# Mutating a nanobody against a TonB-dependent receptor plug domain

A methionine on a β-strand, flanked by a loop aspartate and a glutamine, marks the site studied here. The target is a bacterial TonB-dependent receptor plug domain-containing protein, possibly just one domain of it, and the binder is a nanobody. All structures and binding effects come from computer modelling rather than experiment.

Target sequence: MSDLRRLAIAGCLVAVACGPAPRTAEPTPSRRVLLEHEIRGAQVATAYQIVARLRPEWLRRRGRASVRDPTAGAVVVYLDGMRQGGVRALDAIVAETVREMEYLSGQEATTRFGTGHGGGVILVRLR

Starting nanobody: DVQLQASGGGSVQAGGSLRLSCVASQNISNINIMGWYRQVPGSQRERVALISKYGTGYAGSVEGRFTISRDNAKNSIYLQMNNLKPEDSAVYYCRAYTGSSYWGQGTQVTVSS

Numbering is sequential along each chain and follows no antibody scheme. Mutations are always in the nanobody, and each mutant is built from the best design so far and compared with it.

Initially, the nanobody's CDR1 and CDR2 loops lie against target Leu79, Met82, Gln84 and the stretch from Arg88 to Ile93. Framework Arg47 forms a salt bridge with target Asp80. In CDR3, Arg95 hydrogen-bonds to the backbone of target Arg127, and Tyr97 rests on target Thr97 and Leu126.

## Asn32→Tyr + Ser52→Asn + Gly99→Lys

Asn32 in CDR1 touches target Ala92, Ser52 in CDR2 hydrogen-bonds to target Gln84, and Gly99 in CDR3 only grazes the target. The modelled interaction gets stronger, and all three mutations are kept.

The nanobody shifts, trading several contacts. Tyr32 lies against target Ile93 and Val94 and hydrogen-bonds to target Thr97, Asn52 keeps the Gln84 bond, and Lys99 stays peripheral. Nanobody Tyr97 gains a bond to the target's Arg127 backbone. Tyrosine's ring and hydroxyl suit this mixed surface, but no single mutation can be credited.

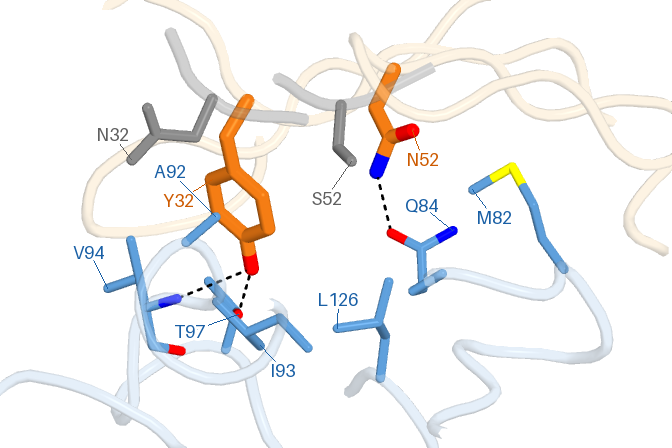
Asn32→Tyr and Ser52→Asn near target Gln84, Ile93, Val94 and Thr97, with old side chains gray, new ones orange and target residues blue. Here and below, any dashes link polar atoms that lie close in one sampled model; the text follows the consensus of the predictions, so the two can differ.

## Asn52→His

Asn52 hydrogen-bonds to target Gln84. Histidine brings a large predicted loss, and no reliable binding pose emerges. Although it can also form hydrogen bonds, its rigid ring may not fit where the amide does.

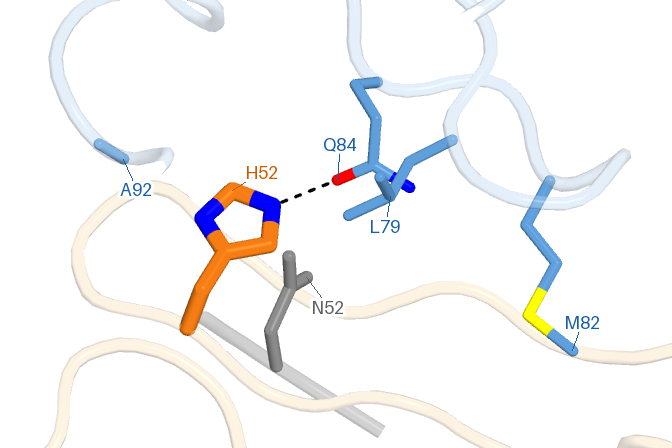
Asn52→His with target Leu79, Met82, Gln84 and Ala92.

## Tyr54→Asn

Tyr54 in CDR2 rests against target Gln84 and Ala89. The mutation is predicted to be beneficial and is carried forward. Asn54 stays against Gln84 and adds a hydrogen bond to it. Two amides pair naturally, though the gain could equally come from removing the tyrosine.

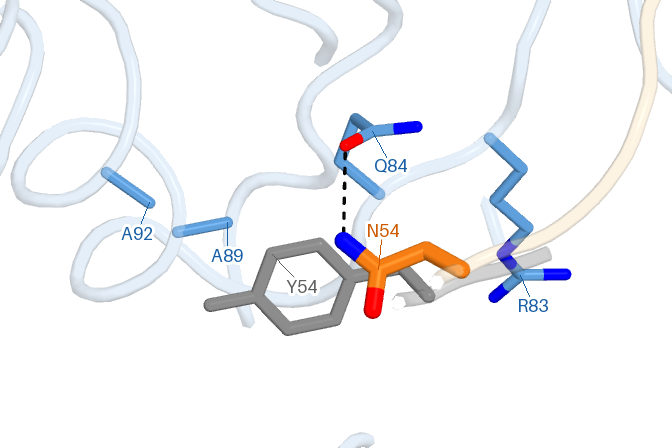
Tyr54→Asn with target Arg83, Gln84, Ala89 and Ala92.

## Ile33→Asp + Leu50→Asp

Ile33 in CDR1 contacts target Leu79, Met82 and Leu126, while Leu50 in CDR2 contacts target Asp80 and Met82. This mutant ranks far lower and cannot be placed with confidence. Burying carboxylates against a nonpolar patch is probably costly, and Asp50 may also repel target Asp80.

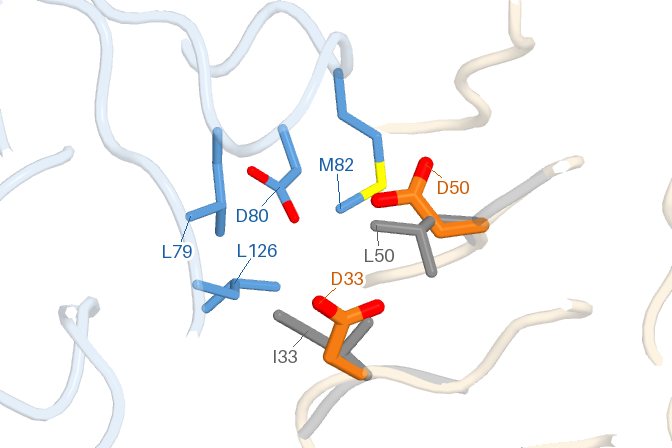
Ile33→Asp and Leu50→Asp, laid onto the earlier design's pose, with target Leu79, Asp80, Met82 and Leu126.

## Ile33→Tyr + Lys99→Arg

Ile33 sits on the same nonpolar patch, and Lys99 brushes target Glu96 and Thr97. The pair is expected to reduce affinity sharply. Tyr33 reaches target Thr97 with a hydrogen bond but leaves Met82, and nanobody Asn54 loses Gln84. Since Arg99 remains marginal, the likelier cause is a ring too bulky for position 33.

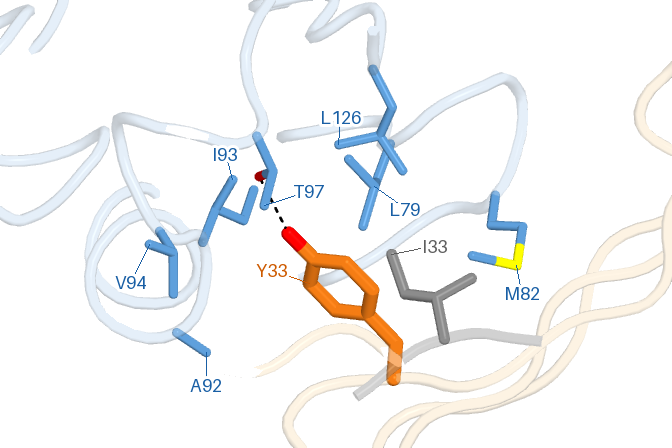
Ile33→Tyr with target Leu79, Met82, Thr97 and Leu126.

## Ile33→Val + Gly57→Ser

Ile33 touches target Leu79, Met82 and Leu126, whereas Gly57 in CDR2 hardly reaches target Gly81 and Met82. The result is a predicted gain, and this mutant becomes the best design so far.

Val33 retains Met82 and Leu126. Ser57 settles against Gly81 and hydrogen-bonds to the Asp80 backbone. A small hydroxyl is well suited to an exposed loop backbone, although valine may share the credit.

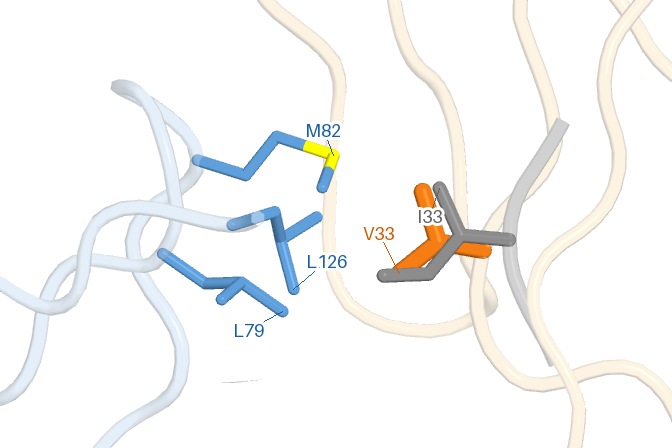
Ile33→Val with target Leu79, Met82 and Leu126.

## Asn52→Ser + Ser57→Gly

Asn52 lies on target Met82 and bonds to Gln84, and Ser57 holds the target's Asp80 backbone. With both starting residues restored, the modelled interaction gets much weaker. Both hydrogen bonds disappear, as does the salt bridge from nanobody Arg47. The shorter residues apparently leave CDR2 poorly anchored.

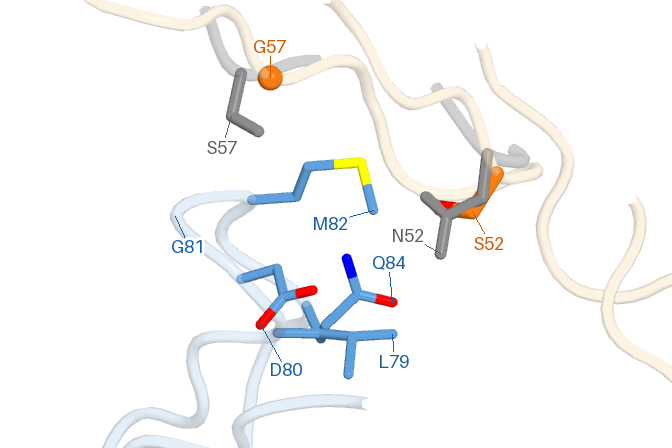
Asn52→Ser and Ser57→Gly with target Asp80, Gly81, Met82 and Gln84.

## Asn52→Ile

Asn52 contacts both Met82 and Gln84 of the target. Isoleucine is predicted to be strongly deleterious. It still touches Met82 but cannot hydrogen-bond to Gln84, and the bonds made by nanobody Asn54 and Tyr32 also go. Nonpolar contact alone seems insufficient here.

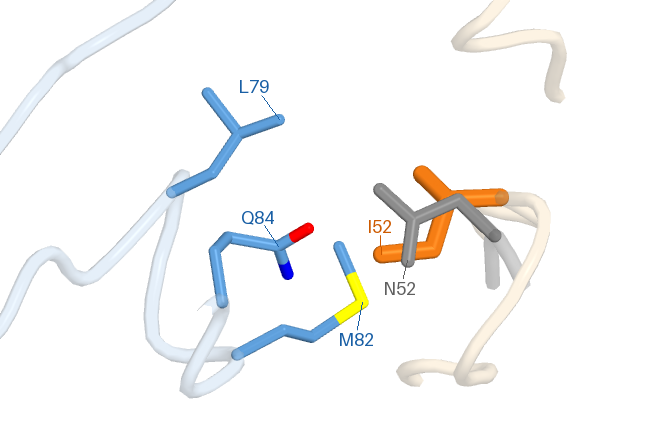
Asn52→Ile with target Leu79, Met82 and Gln84.

## Thr56→Ile

Thr56 in CDR2 only skims target Gly81 and Met82. The mutant ranks about the same and is not adopted. Ile56 is equally detached, so its added hydrophobicity probably has nothing to act on.

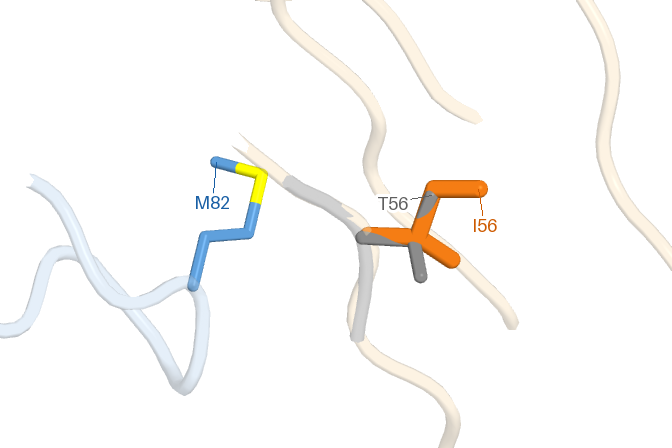
Thr56→Ile with target Met82.

## Asn52→Ser + Asn54→Arg

Both asparagines hydrogen-bond to target Gln84. Replacing them gives a predicted loss. Ser52 keeps its bond, while Arg54 merely leans on Gln84. Nanobody Tyr32 abandons target Val94 and Thr97 for Gln84 and Ala92. That rearrangement may explain the loss, and it shows that a hydrogen bond from position 52 is not enough by itself.

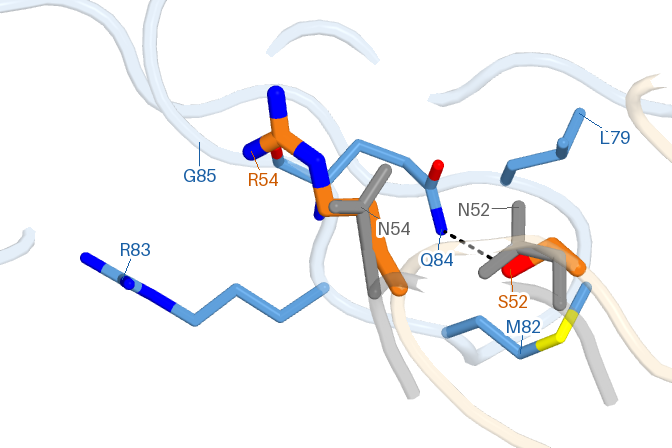
Asn52→Ser and Asn54→Arg with target Met82, Arg83 and Gln84.

## Asn54→Leu

Asn54 rests on target Gln84 and hydrogen-bonds to it. Leucine is predicted to be neutral, and asparagine stays. Leu54 preserves the contact without the bond, which suggests that this bond contributes little.

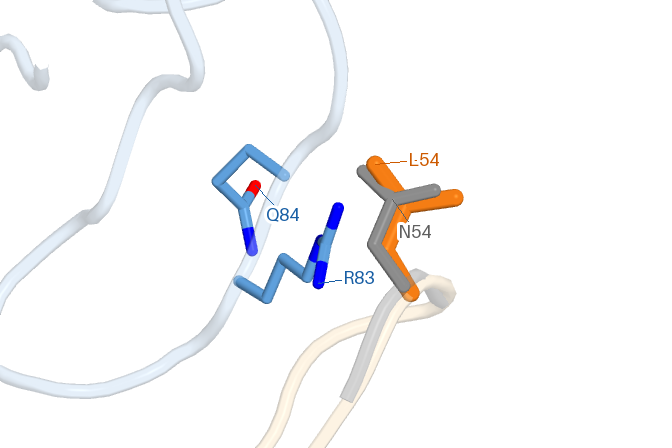
Asn54→Leu with target Arg83 and Gln84.

## Leu50→Met + Asn52→Phe + Gly55→Ala

Leu50 touches target Asp80 and Met82, Asn52 engages Met82 and Gln84, and Gly55 in CDR2 barely meets Met82. The triple mutant ranks lower.

All three new side chains contact Met82, and Phe52 also spreads over target Leu79, Gln84 and Ala92. However, position 52 loses its hydrogen bond, and nanobody Tyr32 loses target Val94 and Thr97. The added nonpolar contact apparently fails to compensate.

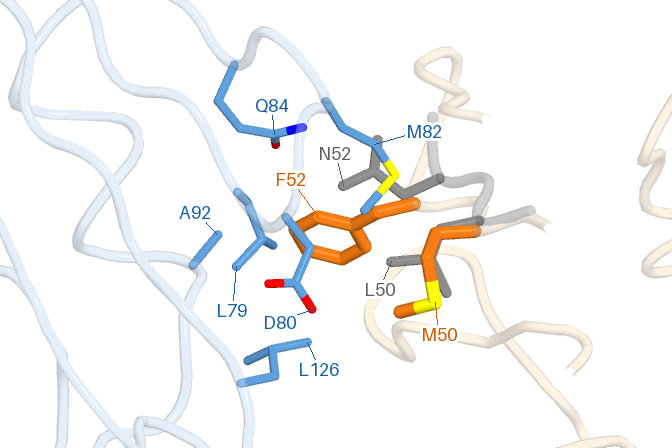
Leu50→Met and Asn52→Phe with target Leu79, Met82, Gln84 and Ala92.

## Tyr32→Asn + Asn54→Tyr + Lys99→Gly

Tyr32 lies on target Leu79 and Val94 and bonds to Thr97, Asn54 bonds to target Gln84, and Lys99 is peripheral. These reversions are expected to reduce affinity greatly. Asn32 only grazes target Ala92, Tyr54 touches Gln84 without bonding, and Gly99 stays marginal. Losing Tyr32 is a plausible main cause, though Tyr54 has also ranked below asparagine on its own.

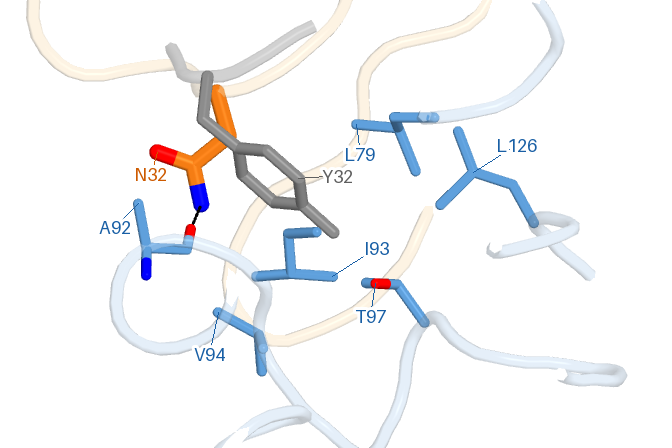
Tyr32→Asn with target Leu79, Ala92, Val94 and Thr97.

## Asn54→Phe + Thr98→Arg

Asn54 bonds to target Gln84, while Thr98 in CDR3 scarcely touches target Val94 and Thr97. The modelled interaction is essentially unchanged, so neither mutation is kept. Phe54 rests on Gln84, Arg98 stays at the margin, and CDR1 picks up contacts. A ring seems tolerable at position 54, and the contacts do not explain why tyrosine fared worse.

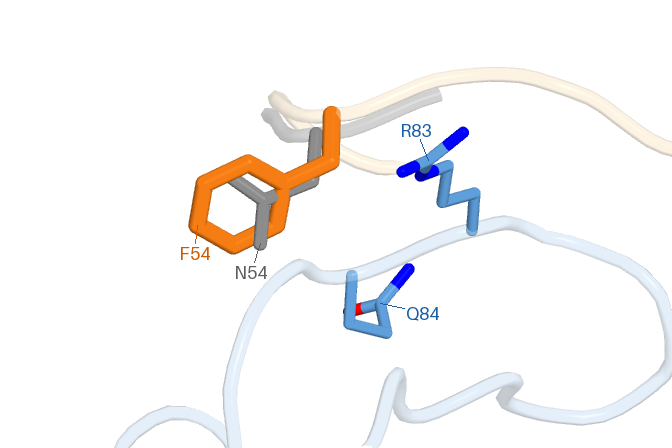
Asn54→Phe with target Arg83 and Gln84.

## Tyr32→Pro

Tyr32 spans target Leu79, Val94 and Thr97. Proline is predicted to be deleterious. It makes no stable contact with the target, and neighbouring Val33 loses target Met82. This single mutation supports a role for the tyrosine, although proline may also distort CDR1.

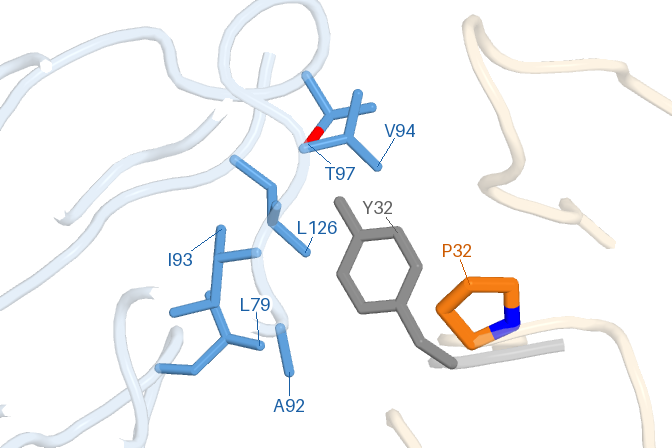
Tyr32→Pro with target Leu79, Val94 and Thr97.

## Asn54→Glu

Asn54 meets target Gln84 through its amide. Glutamate leaves the ranking about where it was and is not adopted. Glu54 touches Gln84 without a hydrogen bond, so this position appears to tolerate even a negative charge.

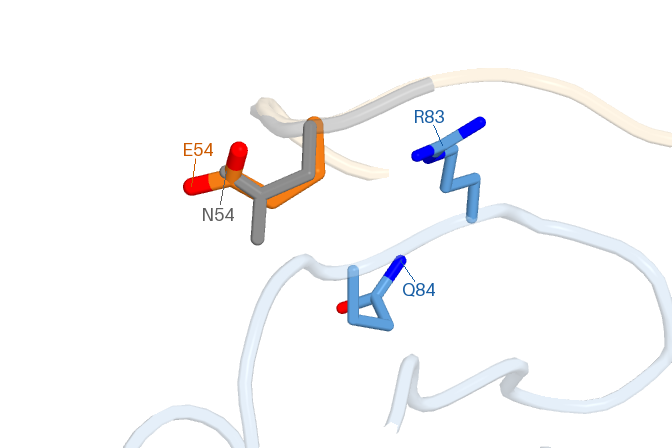
Asn54→Glu with target Arg83 and Gln84.

## Tyr32→Ile + Asn52→Arg + Asn54→Tyr

Tyr32 hydrogen-bonds to target Thr97, and both asparagines bond to target Gln84. The predicted loss is large, with no dependable pose. Isoleucine lacks the hydroxyl, and arginine may be too long for position 52, but their effects cannot be separated from that of Tyr54.

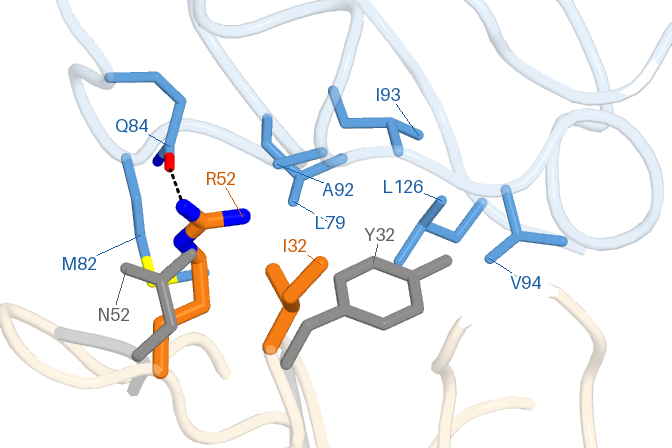
Tyr32→Ile and Asn52→Arg with target Leu79, Met82, Gln84 and Val94.

## The final design

The best design overall carries Asn32→Tyr + Ile33→Val + Ser52→Asn + Tyr54→Asn + Gly57→Ser + Gly99→Lys. It ranks far higher than the starting nanobody, and its interface is modelled with confidence.

Final nanobody: DVQLQASGGGSVQAGGSLRLSCVASQNISNIYVMGWYRQVPGSQRERVALINKNGTSYAGSVEGRFTISRDNAKNSIYLQMNNLKPEDSAVYYCRAYTKSSYWGQGTQVTVSS

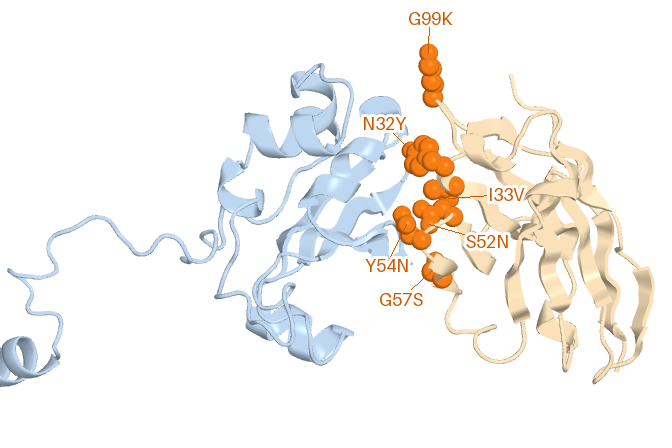
The final complex, with the target pale blue, the nanobody pale orange and the side chains that differ from the start as orange spheres.

## What this target wants

The predictions favor modest nonpolar side chains on the target's Leu79, Met82 and Leu126 patch, bordered by well-placed hydrogen bonds. In the nanobody, that means valine or isoleucine at 33 and leucine at 50. Tyr32 bridges target Leu79, Val94 and Thr97, Asn52 pairs with target Gln84, and Ser57 reaches the target's Asp80 backbone. Nanobody Arg47, Arg95 and Tyr97 hold target Asp80 and the C-terminal residues, but were never varied.

Position 54 accepts leucine, glutamate and probably phenylalanine, with tyrosine less favored, while 56, 98 and 99 barely engage the target. The predictions argue against acidic residues on the nonpolar patch, a large ring at 33 and giving up Tyr32. They also disfavor replacing Asn52, since every mutant that does so ranks lower.